The target is a bacterial acyl carrier protein phosphodiesterase. Its site is a helical surface of aromatic and aliphatic side chains, interspersed with lysines and threonines.

Target sequence: MNYLAHIFLSGTDSQVKIGNFIGDFVKGNQLNSQPSRIRAGIVLHRKIDSFTDSHPVVIETIGMLRPVFGRYSGIVVDMYFDYFLAVSFSDYAGVRLNTFAFRFYVDLLFYYKYLPIKVKRFVFHFITTNRLKRYSTLEGLKSSLQIMSNHKIPAIDPDKTIDFLILNHDELEEKFHQFFPDLIQFVKSEFI

Starting design, a 64-residue minibinder: KTRIERAIEHLEELREGLLEFRAEKQAERAKMEPTEENARQSALTEAMIRGVEALLRIARRLAQ

Computed backbone of the complex, before any changes:
Amino acid sequence: MNYLAHIFLSGTDSQVKIGNFIGDFVKGNQLNSQPSRIRAGIVLHRKIDSFTDSHPVVIETIGMLRPVFGRYSGIVVDMYFDYFLAVSFSDYAGVRLNTFAFRFYVDLLFYYKYLPIKVKRFVFHFITTNRLKRYSTLEGLKSSLQIMSNHKIPAIDPDKTIDFLILNHDELEEKFHQFFPDLIQFVKSEFI
Amino acid sequence: KTRIERAIEHLEELREGLLEFRAEKQAERAKMEPTEENARQSALTEAMIRGVEALLRIARRLAQ
């Protein structure tokens, strides 16, 4: 899963949201330097990724993408699933995506001191471009794919990725809605 | 340190980060045609800086 799902699955604790957001940027021995609720978010980030990567529906969806996207199929599934979460956000969250996003941007500013240096380098761009809201449109998703293609994974073609999503939209959406309730239930069991 | 002193240090660090970001984006945008999106992003950056500076003024006054 990508940023939106991780922040949503953190529940209402702002520090857990921050931890989940920065999870990929904090290495094991740096974990102890974070406040305990931020640490809990980082641990939850790892558990969400592990559950997602091993889930039968996710594995099936990656298999569907593999002929087109090869080794990057998992990353593309993550981008598609954040898109489907964003377009159906009110159904899962009970609040509007824009309200949820702006509240999280306030959390990022409030906890700025605890952000890793790599996160501090992009966080203001993330806020000022309203990156979480951009997942809710094909244009916004394409923009995120373009950033990823330019800076991380040149082999990902944003146009091809959007075209495949449009062609297979209903099937991919169905897979998301089969998977995501299981992930929600898993995360609830981890907090209890 | 007191709670207010720690808040001042946090706000100063945040302000420095925002000023560096503003300078970086101003330099990048000097190489480009102006866009409505870039203007909106700049306005948000300025609003954040103004907000942090206002909070610093309040916090410094409370620390006196």
């Amino acid at each position: 899963m990508n940023y939106l799902a991780h922040i949503f699955l953190s529940g209402t604790d702002s520090q857990v949201k921050i931890g989940n957001f920065i999870g990929d940027f904090v290495k094991g021995n740096q974990l102890n330097s974070q406040p305990s609720r931020i640490r809990a978010g980082i641990v939850l980030h790892r558990k969400i990724d592990s559950f997602t990567d091993s889930h039968p529906v996710v594995i099936e969806t990656i298999g569907m993408l593999r002929p087109v996207f090869g080794r990057y199929s998992g990353i593309v599934v993550d981008m598609y699933f954040d898109y489907f979460l964003a377009v159906s956000f009110s159904d899962y969250a009970g609040v509007r995506l824009n309200t949820f996003a702006f509240r999280f941007y306030v959390d990022l500013l409030f906890y700025y001191k605890y952000l890793p240096i790599k996160v501090k380098r992009f966080v203001f761009h993330f806020i000022t471009t309203n990156r979480l809201k951009r997942y809710s449109t094909l244009e916004g998703l394409k923009s995120s794919l373009q950033i990823m293609s330019n800076h991380k994974i040149p082999a990902i073609d944003p146009d091809k990725t959007i075209d495949f999503l449009i062609l297979n939209h209903d099937e991919l959406e169905e897979k998301f809605h089969q998977f995501f309730p299981d992930l929600i239930q898993f995360v609830k069991s981890e907090f209890i | 340190k007191t709670r207010i002193e720690r808040a001042i240090e946090h706000l100063e660090e945040l302000r420095e980060g925002l000023l560096e970001f503003r300078a970086e984006k101003q330099a990048e945008r000097a190489k480009m045609e102006p866009t409505e999106e870039n203007a909106r992003q700049s306005a948000l950056t300025e609003a954040m800086i103004r907000g942090v500076e206002a909070l610093l003024r309040i916090a410094r006054r409370l620390a006196q």

Two binder helices face the site, which spans target residues Leu109 to Tyr114 and Lys120 to Thr129. All structures and binding effects described here come from computation, not experiment.

The first mutant is Phe21Tyr/Gly51Ala. Binder Phe21, in helix 1, rests against target Phe124, His125 and Thr128, while Gly51, in helix 2, has no lasting target contact. Predicted affinity increases, and the mutant becomes the running best. Tyr21 keeps the packing and adds hydrogen bonds to target His125 and Thr128, and binder Lys25 now meets His125. The hydroxyl plausibly helps, although Ala51 may also stabilize its helix.

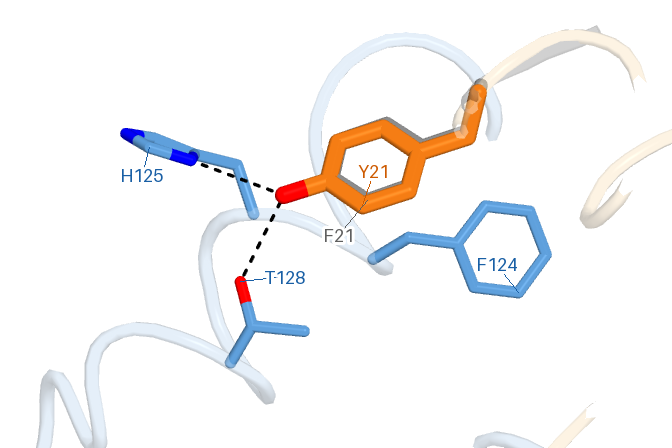
Phe21Tyr beside target Phe124, His125 and Thr128, with the old side chain gray, the new one orange and target residues blue. Dashes in these pictures mark polar contacts in a single prediction; the text counts only contacts that most of the models share.

His10Asp/Gly17Leu/Glu37Gln replaces a helix 1 histidine that hydrogen-bonds to the target backbone at Phe110, Tyr112 and Lys113 and lies against Tyr111 and Lys113. Binder Gly17 only grazes target Tyr112 and Phe124, as Glu37 does target Thr128. The mutant is a far poorer predicted binder, with no reliable pose. Aspartate may be repelled by backbone carbonyls, but its effect is not isolated.

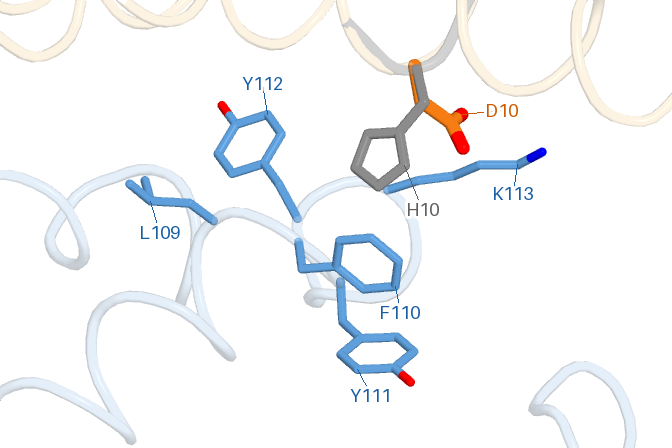
His10Asp overlaid on the earlier pose, with target Leu109 to Lys113.

Tyr21Met/Gln41Leu/Met48Ala alters the hydrogen-bonding tyrosine along with helix 2, where Gln41 contacts target Thr128 and Met48 covers target Leu109 and Ile127. Predicted affinity decreases sharply, and the binder cannot be placed with confidence. Losing the ring, its hydroxyl and the long methionine probably strips packing from both helices.

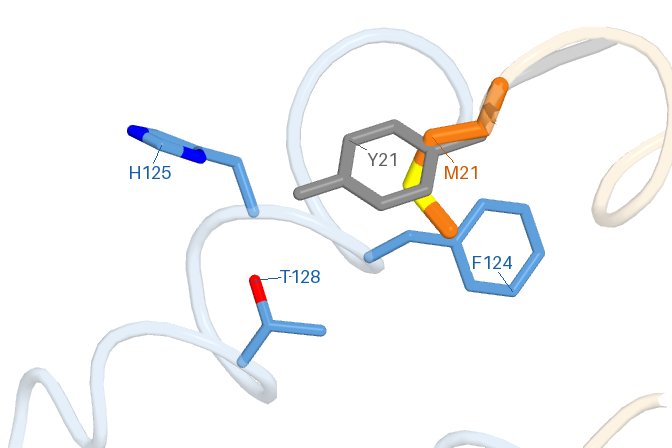
Tyr21Met superimposed on the earlier pose, near target Phe124, His125 and Thr128.

In Leu14Arg/Lys25Leu/Glu37Thr, the original leucine sits among target Leu109, Tyr112 and Phe124, the lysine touches target His125, and the glutamate brushes target Thr128. The combination is predicted to be strongly deleterious and yields no dependable pose. A long, charged arginine may fit badly in that nonpolar patch, though the other mutations could contribute.

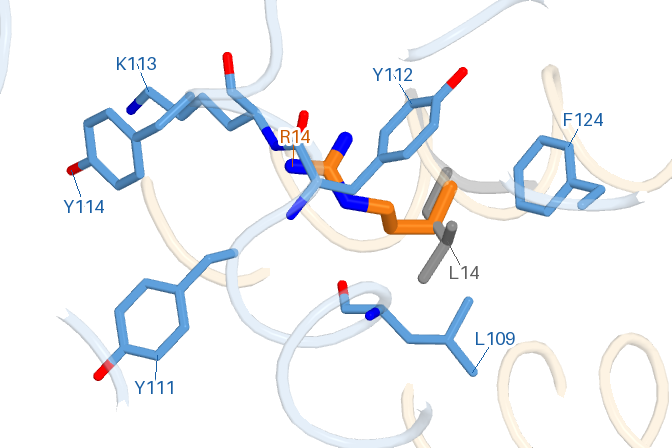
Leu14Arg overlaid on the earlier pose, with target residues including Leu109, Tyr112 and Phe124.

Leu18Met changes only a helix 1 residue that leans on target Phe124. The result is a much poorer predicted binder. Met18 reaches target Leu109 as well as Phe124, but binder Met48 loses its contacts with Leu109 and Ile127. The longer side chain appears to compete with helix 2 for the same surface.

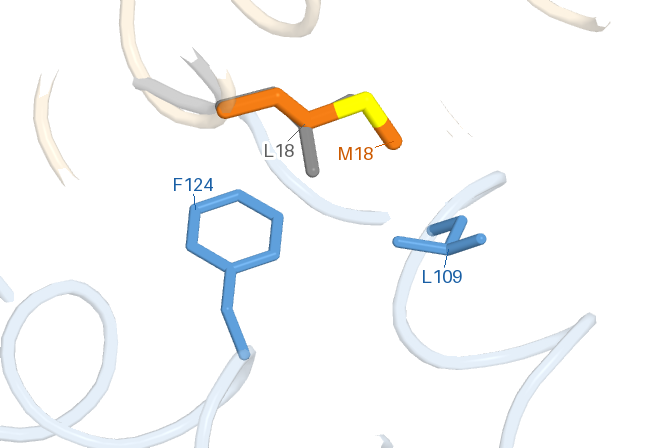
Leu18Met with target Leu109 and Phe124.

Leu18Val/Tyr21Leu replaces binder residues that both contact target Phe124, the tyrosine also bonding to His125 and Thr128. Predicted affinity decreases greatly, and no credible pose emerges. Valine has a shorter reach and leucine lacks the ring and hydroxyl, suggesting that hydrophobicity alone is insufficient here.

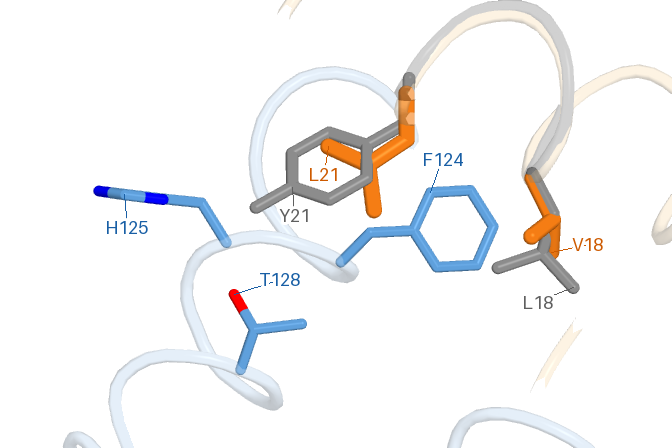
Tyr21Leu and Leu18Val on the earlier pose, beside target Phe124, His125 and Thr128.

His10Asp/Gly17Trp/Glu37Arg revisits the histidine bound to the target backbone, the glycine near target Tyr112 and Phe124, and the glutamate near target Thr128. It is predicted to be highly deleterious, and its placement is uncertain. Asp10 is again a suspect, as is crowding from a large side chain in place of glycine.

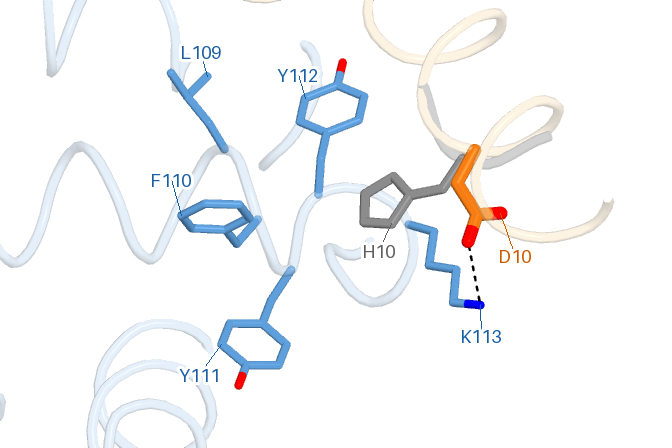
His10Asp with target Leu109 to Lys113.

Glu37Leu alters just the helix 2 glutamate that skims target Thr128. This mutant is a far poorer predicted binder and has no reliable pose. So marginal a contact does not explain the loss. The result also cautions against blaming the other mutations in earlier mutants that changed Glu37.

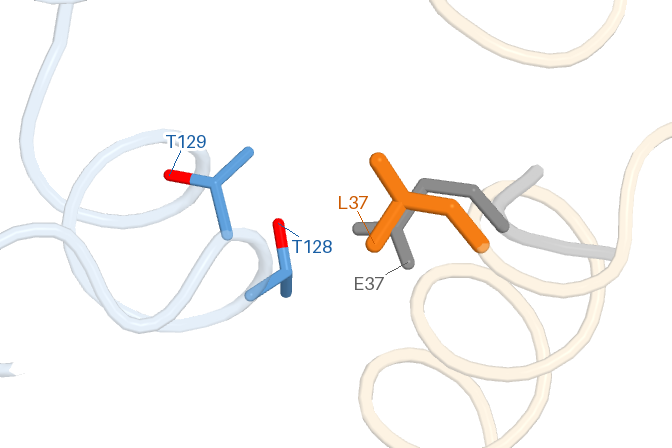
Glu37Leu near target Thr128 and Thr129.

Arg6Glu/His10Ser/Arg60Lys exchanges two arginines without persistent target contacts, plus the histidine bonded to the backbone of target Phe110, Tyr112 and Lys113. Predicted affinity increases greatly, and all three mutations enter the running best. In this model Ser10 scarcely reaches target Lys113, and Glu6 and Lys60 make no stable contact. The contacts do not account for the gain, and no single mutation can be credited.

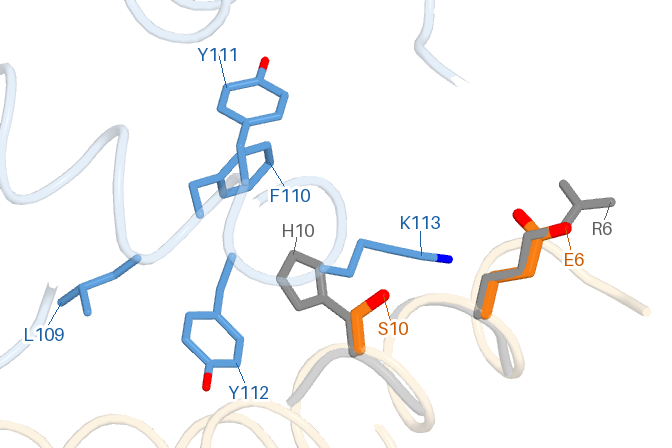
His10Ser and Arg6Glu with target Leu109 to Lys113.

Glu37Lys/Gln41Asn changes helix 2 beside target Thr128, which Glu37 grazes and Gln41 rests against. The pair is predicted to be deleterious. Asn41 keeps that contact and adds a hydrogen bond to Thr128, but Lys37 lies close to target Arg134. Repulsion between the positive charges may outweigh the new bond.

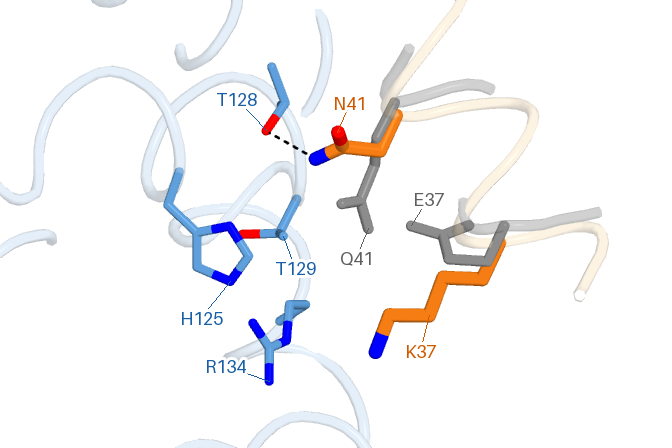
Gln41Asn and Glu37Lys with target His125, Thr128, Thr129 and Arg134.

Leu14Ser puts a small polar residue where leucine contacts target Leu109, Tyr112 and Phe124. The mutant is a better predicted binder and becomes the running best. Ser14 hydrogen-bonds to the Leu109 backbone and still touches Tyr112. Binder Glu6 gains a salt bridge to target Lys113 and a hydrogen bond to Tyr114, although binder Lys1 also nears the like-charged Lys113. The smaller side chain may let helix 1 settle into better polar contacts.

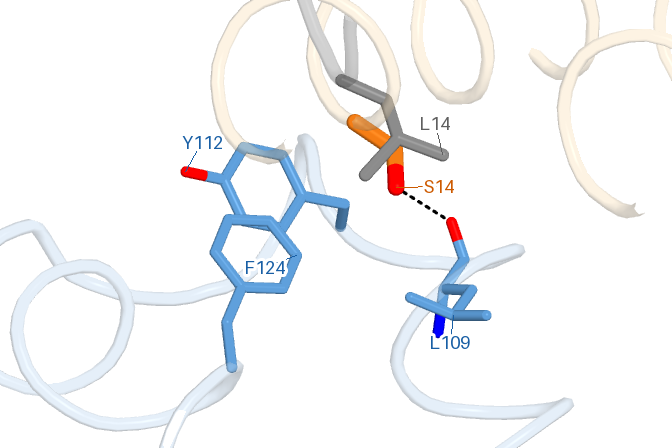
Leu14Ser with target Leu109, Tyr112 and Phe124.

Ala7Val/Ser14Ile/Leu44Asn replaces that backbone-bonded serine, an alanine against target Phe110 and a leucine against target Thr128. Predicted affinity decreases steeply. Ile14 restores leucine-like packing without the hydrogen bond, Val7 leaves Phe110, and binder Glu6 loses target Lys113 and Tyr114. Asn44 bonds to the Thr128 backbone and binder Gln41 reaches target Thr129, evidently without compensating. Added bulk at positions 7 and 14 may displace helix 1.

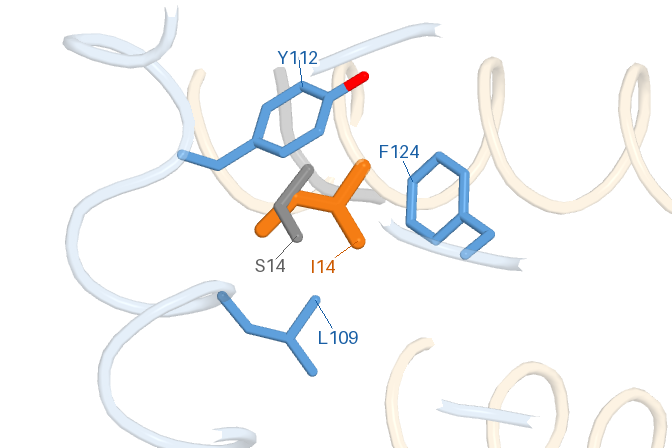
Ser14Ile with target Leu109, Tyr112 and Phe124.

Ser10Trp/Tyr21His changes two polar contact points. In the running best, Ser10 now hydrogen-bonds to the backbone of target Phe110, Tyr112 and Lys113, while Tyr21 bonds to target His125 and Thr128. The mutant is a much poorer predicted binder, with no trustworthy pose. Tryptophan is probably too large for the serine's place, and histidine may fall short of the tyrosine's partners.

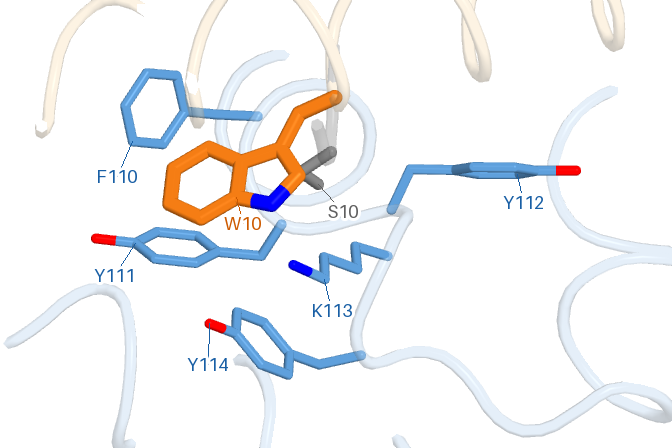
Ser10Trp overlaid on the earlier pose, with target Phe110 to Tyr114.

Tyr21Ala/Thr45Val/Val52Trp substitutes the ring lying on target Phe124, His125 and Thr128, a threonine just reaching Thr128, and a valine against target Leu109. These mutations are predicted to be strongly deleterious. The binder adopts a different pose, with Ala21 on target Arg103 and Val106, Val45 on Val106, and Trp52 on target Phe102. Removing one ring and adding another elsewhere likely spoils the original fit.

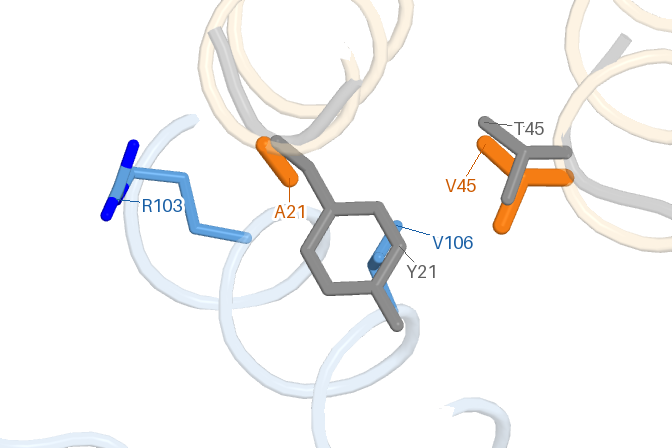
Tyr21Ala and Thr45Val near target Arg103 and Val106, with the old binder overlaid on the new pose.

Gln41Glu adds a charge to the helix 2 residue resting on target Thr128. It is predicted to be neutral and is not carried forward. Glu41 makes the same contact, suggesting that a similar shape suffices for it.

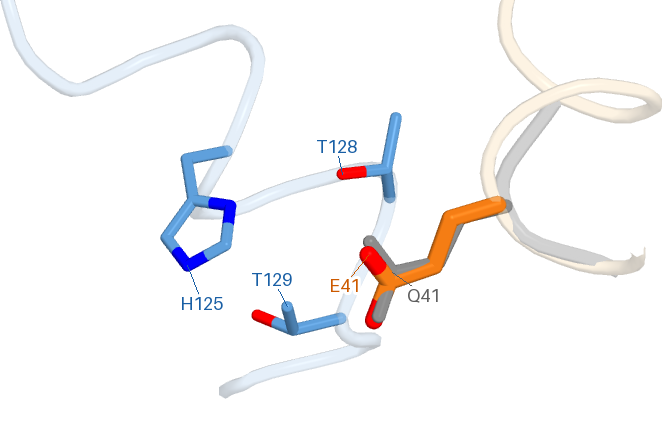
Gln41Glu with target His125, Thr128 and Thr129.

Glu9Leu/Ser10Thr/Gln41Glu combines that mutation with replacement of a glutamate salt-bridged to target Lys113 and the serine bonded to the nearby target backbone. Predicted affinity decreases sharply. Leu9 has no lasting contact, Thr10 touches Lys113 without the backbone bonds, and binder Glu13 loses its packing against Lys113. Gains elsewhere include a salt bridge from Glu41 to target Arg134. Since Gln41Glu alone is neutral, the helix 1 mutations are the likelier cause.

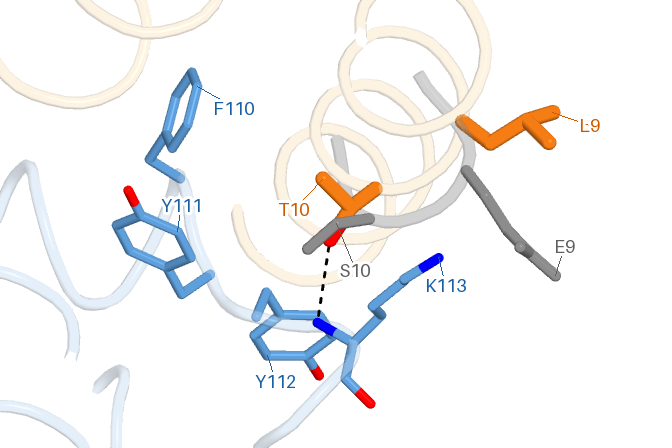
Ser10Thr and Glu9Leu with target Phe110 to Lys113.

The best design overall is Arg6Glu/His10Ser/Leu14Ser/Phe21Tyr/Gly51Ala/Arg60Lys, a far better predicted binder than the start, with a confidently modelled interface.

Final sequence: KTRIEEAIESLEESREGLLEYRAEKQAERAKMEPTEENARQSALTEAMIRAVEALLRIAKRLAQ

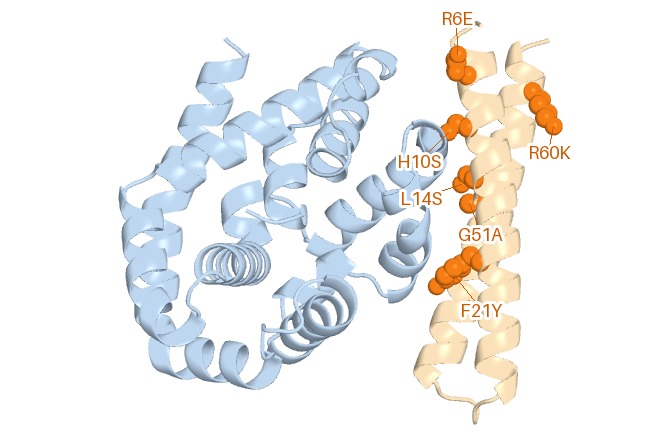
The final complex, with the target pale blue, the binder pale orange and side chains that differ from the start as orange spheres.

The predictions favor a binder whose first helix meets target Leu109 to Tyr114 largely through polar groups. Serines at binder positions 10 and 14 bond to the target backbone, while glutamates at 6 and 9 pair with target Lys113 and another at 13 pairs with Lys120. Further along, leucine at 18 covers target Phe124, and tyrosine at 21 combines ring packing with hydrogen bonds to target His125 and Thr128. On helix 2, the models retain nonpolar Met48 and Val52 against target Leu109, and Leu44 against target Thr128, with either glutamine or glutamate at 41.

The predictions disfavor methionine at 18 and leucine at 37, and every mutant lacking Glu37 fares worse. With less certainty, because the mutations come in combinations, they also argue against bulky residues at 10 or 14, aspartate or threonine at 10, loss of Glu9 or Tyr21, and positive charge near target Arg134.